Side-chain replacements in an antibody Fv directed at the Dhc3 carrier domain

The starting design is an antibody Fv that sits against the carrier domain of Dhc3, a highly reducing polyketide synthase from Alternaria cinerariae, mainly through its CDR-H3, CDR-L1 and CDR-L3 loops. All structures and effects described here are computed rather than measured, with each design judged at its predicted interface.

Target sequence: EAVSIITDALVHKTAEILLMPVSEVDPSRPMYRYGVDSLVALEVRNWIARELQANMALLEILTAVPMREFAEKIAEKS

Starting design: VH: QVQLVQSGAEVKKPGASVKVSCETSGYTFTRSAISWVRQAPGHGLEWMGWINVRSGLTNYAQKLQGRVTMTTDTSTSTAYMELRSLRSDDTAVYYCARGKKGRTYSAYWGQGTLVTVSS VL: DIQMTQSPSSVSASVGDRVTITCRASQGILNLLAWFQHKPGKAPKLLIYAADNLESGVPSRFSGSGSGTDFTLTISSLQPEDFATYYCQQYHSLSLTFGQGTRLEIK

Folding the sequences together gives this model.
Amino acid sequence: EAVSIITDALVHKTAEILLMPVSEVDPSRPMYRYGVDSLVALEVRNWIARELQANMALLEILTAVPMREFAEKIAEKS
Amino acid sequence: QVQLVQSGAEVKKPGASVKVSCETSGYTFTRSAISWVRQAPGHGLEWMGWINVRSGLTNYAQKLQGRVTMTTDTSTSTAYMELRSLRSDDTAVYYCARGKKGRTYSAYWGQGTLVTVSS
Amino acid sequence: DIQMTQSPSSVSASVGDRVTITCRASQGILNLLAWFQHKPGKAPKLLIYAADNLESGVPSRFSGSGSGTDFTLTISSLQPEDFATYYCQQYHSLSLTFGQGTRLEIK
Repeated sequence: EAVSIITDALVHKTAEILLMPVSEVDPSRPMYRYGVDSLVALEVRNWIARELQANMALLEILTAVPMREFAEKIAEKS
Repeated sequence: QVQLVQSGAEVKKPGASVKVSCETSGYTFTRSAISWVRQAPGHGLEWMGWINVRSGLTNYAQKLQGRVTMTTDTSTSTAYMELRSLRSDDTAVYYCARGKKGRTYSAYWGQGTLVTVSS
Repeated sequence: DIQMTQSPSSVSASVGDRVTITCRASQGILNLLAWFQHKPGKAPKLLIYAADNLESGVPSRFSGSGSGTDFTLTISSLQPEDFATYYCQQYHSLSLTFGQGTRLEIK
């Protein structure tokens, strides 16, 4: 399913950018809980636009919304 | 050991420019952003801007737009901040700083560079 | 820009006192707030990041709390070396604004 593929991609990219183990990134939690902040969110947004063909606002990344729910929004826009 | 070593103190006249350097070591220079912060005598800390080393993107404080330029030289792992059209109220200690592991908050700081602007 | 307002502007306290300093953001910043200690002639020192995470090497008498718009730095038992100016900084937006500072002075 597209949402599960996008969720997995988000988990892996988040872990890569933040230099942390993939197993420690729980997609039921929002991205900021793992250290996604303004500059990190800019990198994530650019990656989403380039690789997932979706244009997300920076504030949509820096929310309390769980990663899995955020992946649903990405799927709607790609 | 992460270190940020800044250039020495400068005395400038109004209308001149100053370029402060920040030589870094102990981490991968291209995996970070460098922030610049200043403090004028009797005032609090003022964020001036940041430069993302990998992308070259910058963001400057609104009040400094048009007068400040931040650059990097990856061959020397050095960040630069240039402030033009200096005024007496630009007298301050200027700091460079960076975060841990690509984070935005400033965990490591340079020693500071005093810039004095006087006629 | 997100405005950060600290309270109080200064506080006078004695060694051993419990001190709290507050910081309010003009809009929600999640937990993306850092606290700094700044002494004359020295670079600022990071104390707390992500609202409540103690930076390595910082004494455990320092703690932070809050989320959203309201944040607190607490020093549980004030020591002589803690007399300094304290700043909050938000890093939720791309413009990384500081609070105006809180000066902690010896009574």

Binder residues carry the prefix H: or L: for the heavy or light chain, target residues carry none, and numbering is sequential along each chain. The Fv surrounds D37, S38 and L39, where a target loop enters a helix. H:T104 hydrogen-bonds to D37, the backbones of L:Y91 and L:S93 bond to S38, and H:W50 rests against L39. To one side, H:R103 reaches L18, Y34 and G35. To the other, the light chain covers Y32, L58, L62 and T63. Each variant is built on and compared with the template, the best design up to that point.

Predicted affinity for the target improves after H:K101W/L:Y91R/L:H92L, and this variant becomes the template. L:R91 keeps the tyrosine's backbone hydrogen bonds to S38 and adds a salt bridge to D37. L:L92 gives up the histidine's contacts with L62 and bonds to S38 through its backbone, while H:W101, like the lysine before it, only grazes L18 and L19. Nonpolar contacts with L39, L42 and L62 grow, although CDR-H3 loses some hydrogen bonds. Pairing a positive charge with D37 is a plausible source of the gain, but the replacements are not tested separately.

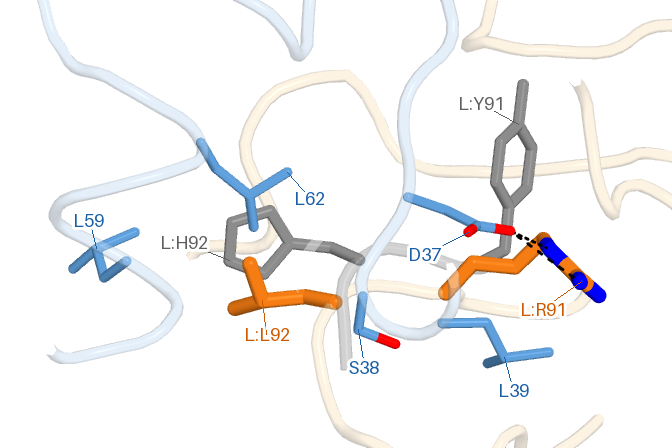
L:Y91R and L:H92L beside D37, S38, L39, L59 and L62, with old side chains in gray, new ones in orange and target residues in blue. Each close-up shows one of several predicted models, with close polar atoms joined by dashes; the description keeps to bonds found in a majority of the models.

With L:N31M, modelled binding improves, and the methionine is carried forward. The asparagine in CDR-L1 touches Y32, whereas the longer, less polar methionine spans both Y32 and R33. Across the interface, H:Y105 settles against G35 and D37, and H:T104 reaches V40. This single replacement accounts for the gain, probably in part by covering more of the target's surface.

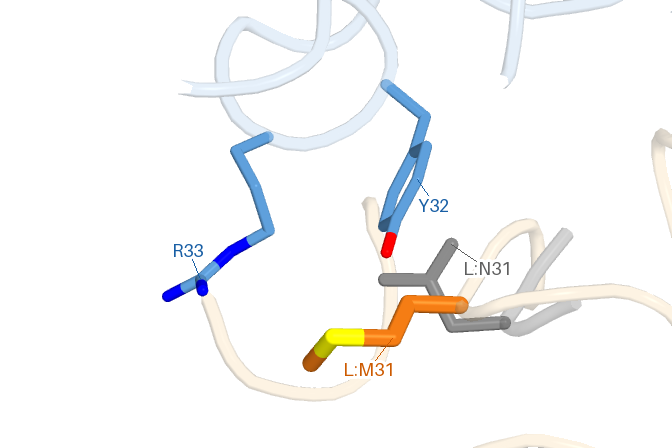
L:N31M with target residues Y32 and R33.

H:R31Y/L:L94I appears to have little effect on predicted binding, so the template stands. In CDR-H1, the tyrosine leans on L19, where the arginine only skirts I17 and E43. In CDR-L3, isoleucine keeps the leucine's contact with S38 but exchanges L39 and L58 for L42. One hydrophobic contact seems able to stand in for another here, though opposing effects could also cancel.

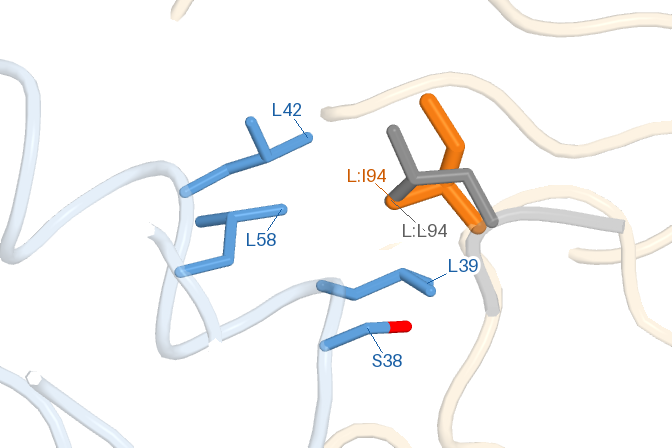
L:L94I among S38, L39, L42 and L58.

Computed affinity is reduced after H:Y105F, which is set aside. The tyrosine in CDR-H3 lies against both G35 and D37, but phenylalanine retains only G35. The residues differ by just a hydroxyl group, which suggests that a polar tip suits the neighbourhood of the aspartate, even though no hydrogen bond from it is evident.

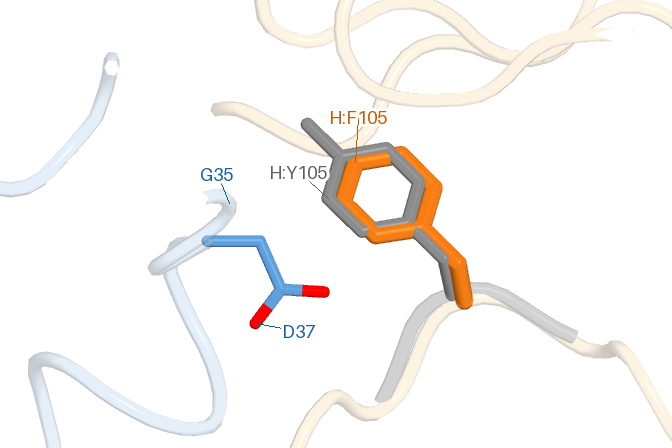
H:Y105F next to G35 and D37.

With L:S93T, predicted binding holds steady, and the template keeps its serine. Both residues hydrogen-bond to S38 through the main chain, which presumably explains why an added methyl group matters so little.

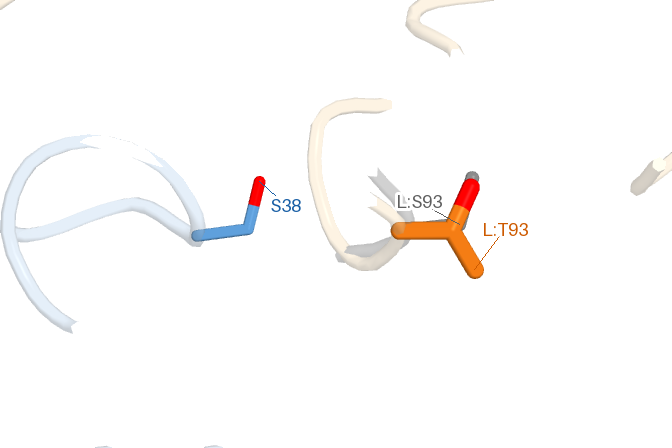
L:S93T alongside S38.

H:T104F/L:M31N/L:L92F appears to impair modelled binding and is not adopted. H:F104 extends the threonine's contacts with L39 and V40 to E43, but cannot hydrogen-bond to D37. Restoring L:N31 forfeits the contact with R33, and the salt bridge from L:D52 to R33 also disappears. L:F92 presses against L59 and L62, which the leucine only brushes in this template. The added aromatic surface seems not to repay the lost polar interactions and the reversal of an earlier gain.

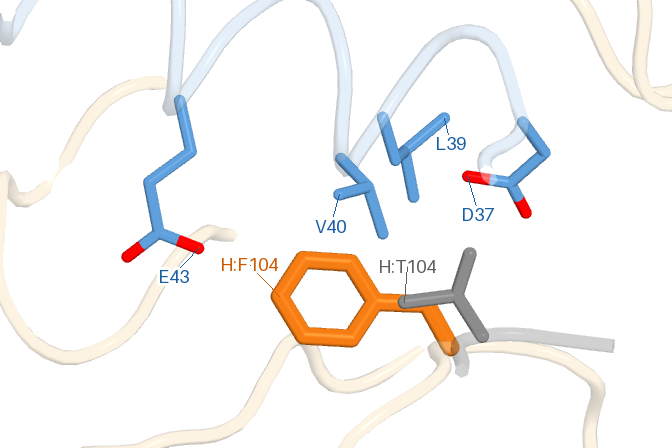
H:T104F with D37, L39, V40 and E43.

Expected affinity rises after L:M31Y/L:L32P, giving a new template. L:Y31 stays against Y32 and trades R33 for A64. L:P32 retains the leucine's contacts with D37 and L62 while releasing Y32. Elsewhere, L:L30 moves from Y32 to L62, L:N53 bonds to the backbone of R33, and H:G102 forms a main-chain hydrogen bond with L18. Proline may steady CDR-L1 while tyrosine supplies a broad contact surface, but their shares cannot be separated.

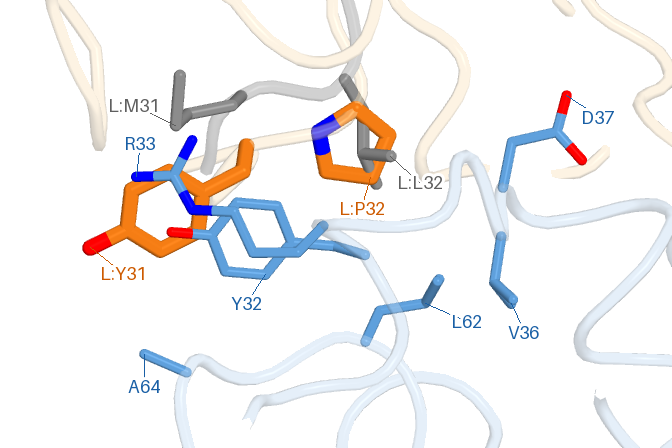
L:L32P and L:M31Y near Y32, R33, V36, D37, L62 and A64.

With H:G102L/L:Y49W/L:D52R, predicted binding weakens sharply, and the variant is discarded. The Fv shifts on the target. H:L102 loses the glycine's backbone bond to L18 and merely skims L19. L:R52 replaces a salt bridge to R33 with a like charge and finds no stable partner. The framework residue L:W49 touches G35 just as the tyrosine does, so crowding in CDR-H3 and charge repulsion in CDR-L2 are the likelier causes.

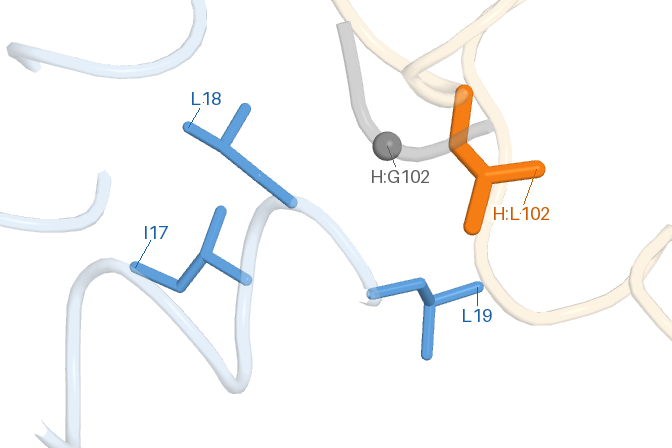
H:G102L beside I17, L18 and L19.

L:Y49T/L:L92T appears to improve computed binding, and both threonines enter the template. L:T49 no longer reaches G35, and L:T92 only lightly touches L59 and L62, against which the leucine rests in the preceding template. H:R103 also lets go of G35, and L:N53 of R33. These losses do not explain the gain, although they suggest that neither position needs a large side chain.

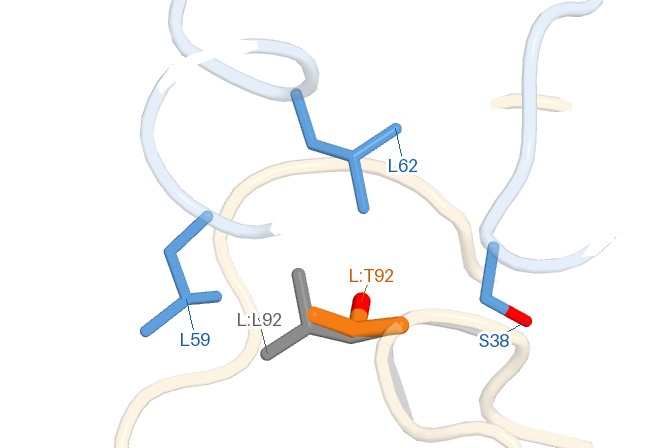
L:L92T with S38, L59 and L62.

Predicted affinity falls steeply after H:G102D/H:Y105N, leaving the template unchanged. Aspartate loses the backbone bond to L18 and brings a charge close to the nonpolar L18 and L19. The shorter asparagine hardly reaches G35 and D37, and L:L30 slips from L59 and T63. Taken with the phenylalanine variant, this suggests that H:105 needs the tyrosine's reach as well as its polarity, though the aspartate may account for much of the decline.

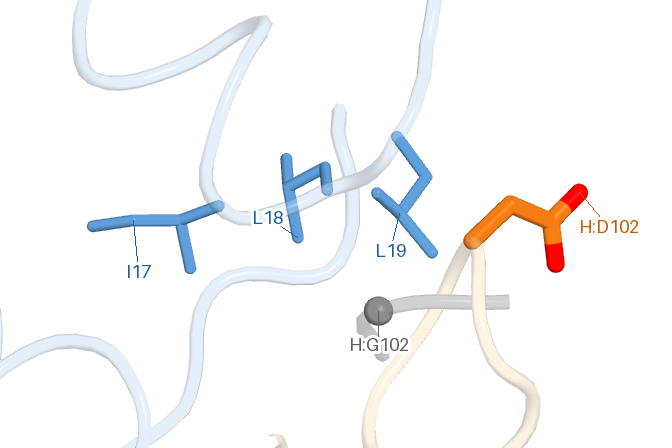
H:G102D near I17, L18 and L19.

With H:R54K/L:R91Y, modelled binding weakens greatly, and neither replacement is kept. The complex can no longer be placed reliably, so new contacts cannot be described. In the template, H:R54 of CDR-H2 forms a salt bridge with E43, and L:R91 forms one with D37. Lysine conserves the charge whereas tyrosine removes it, which points toward L:R91, although the starting design does bind in the model with tyrosine there.

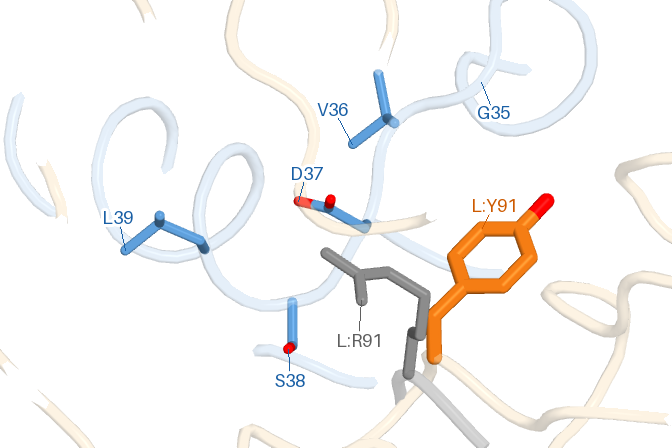
L:R91Y with the target segment from G35 to L39.

H:R31W/L:P32F appears to impair predicted binding severely and is dropped. In this template H:R31 bonds to the backbone of E16 and lies against L19, and tryptophan does neither. L:F32 keeps the proline's contacts and adds Y32, yet the bond from H:G102 to L18 is lost, as are the contacts of H:Y105 with G35 and L:L30 with L59. The larger rings may disturb the seating of both chains.

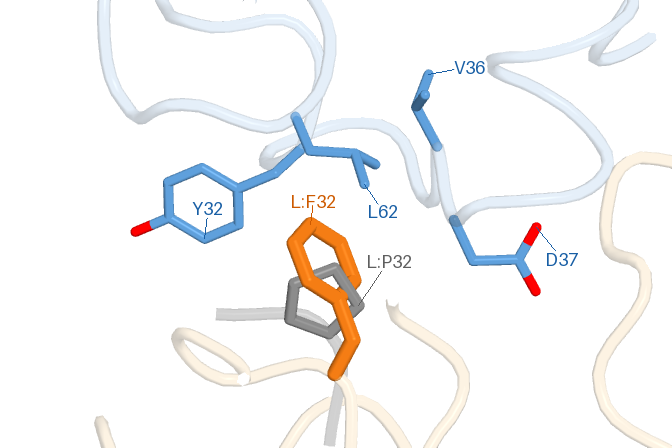
L:P32F among Y32, V36, D37 and L62.

Computed affinity is greatly reduced after H:G102E/L:L96S, and the template is retained. No dependable binding arrangement emerges. The replacements remove the glycine that bonds to L18 and a CDR-L3 leucine that covers L39. Every side chain tried at H:102 accompanies a large decline, always with other changes, so glycine's small size or backbone freedom is probably, but not demonstrably, required.

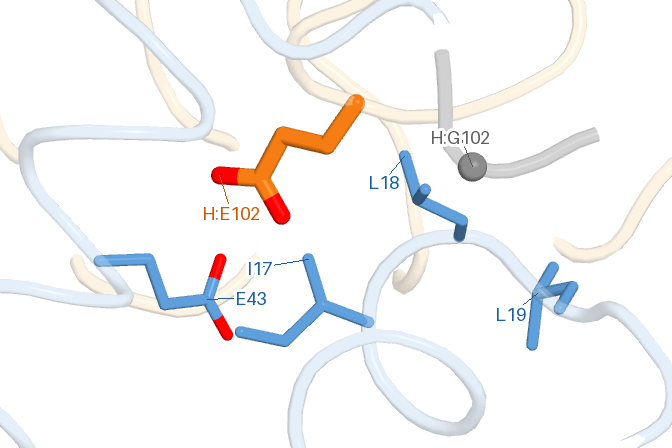
H:G102E, superimposed on the template's pose, with I17, L18, L19 and E43.

With H:A33W/H:W101I, expected binding weakens markedly, so this pair is also left behind. In CDR-H1, tryptophan meets L39 and E43, where alanine scarcely reaches L39. H:I101 preserves the contact with L19. However, H:G102 loses its bond to L18 and H:Y105 parts from D37, which suggests that the new bulk, or the smaller neighbour of the glycine, displaces CDR-H3.

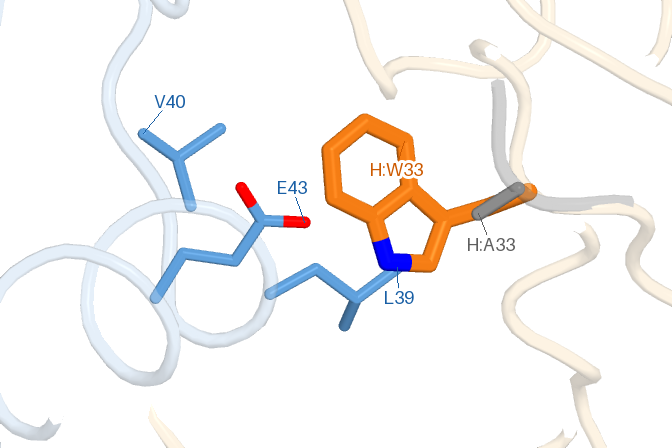
H:A33W against L39, V40 and E43.

L:P32H/L:S93P appears to impair predicted binding heavily and is not taken up. The position of the Fv becomes too uncertain for contacts to be read. Histidine puts a larger, polar ring where proline fits against D37 and L62. Proline at L:93 restricts the main chain and removes its amide hydrogen, at a position whose backbone bonds to S38. Either could be responsible.

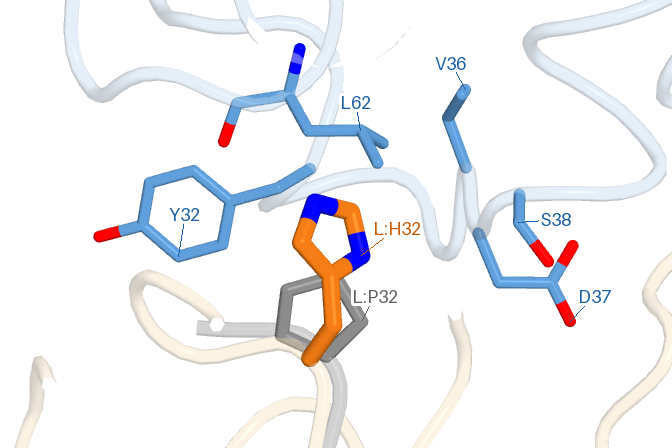
L:P32H, overlaid on the template's pose, with Y32, V36, D37, S38 and L62.

The best design overall is therefore the template that carries H:K101W/L:N31Y/L:L32P/L:Y49T/L:Y91R/L:H92T relative to the start. Its predicted binding is far better than that of the starting design, and its interface is modelled with confidence.

Final design: VH: QVQLVQSGAEVKKPGASVKVSCETSGYTFTRSAISWVRQAPGHGLEWMGWINVRSGLTNYAQKLQGRVTMTTDTSTSTAYMELRSLRSDDTAVYYCARGKWGRTYSAYWGQGTLVTVSS VL: DIQMTQSPSSVSASVGDRVTITCRASQGILYPLAWFQHKPGKAPKLLITAADNLESGVPSRFSGSGSGTDFTLTISSLQPEDFATYYCQQRTSLSLTFGQGTRLEIK

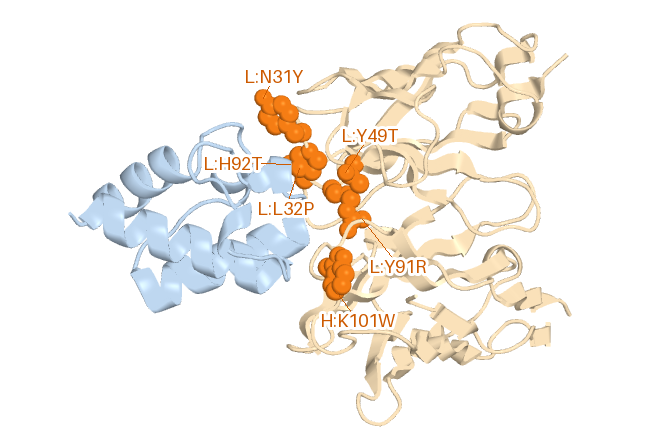
The whole final complex, with the target in pale blue, the binder in pale orange and side chains that differ from the start as orange spheres.

The predictions favor a binder centred on D37, S38 and L39. D37 is best met by arginine at L:91, a hydrogen-bonding threonine at H:104 and tyrosine at H:105. S38 is held by the CDR-L3 backbone, with serine or threonine equally acceptable at L:93, and L39 is covered by the hydrophobic H:W50 and L:L96. Around this centre, the favored design pairs R33 with acidic L:D52 and E43 with basic H:R54. It places tyrosine at L:31 against Y32 and A64, compact proline at L:32 against D37 and L62, and glycine at H:102 against the L18 backbone, with H:W101 and H:R31 over L19. Threonines suffice at L:49 and L:92.

The clearest single change to avoid is removing the hydroxyl of H:Y105. On the evidence of combined replacements, the predictions also disfavor side chains at H:102, large rings at L:32 or H:33, proline at L:93, a positive charge facing R33, and loss of the polar partners of D37. Extra contact surface does not appear to compensate for disturbing these features.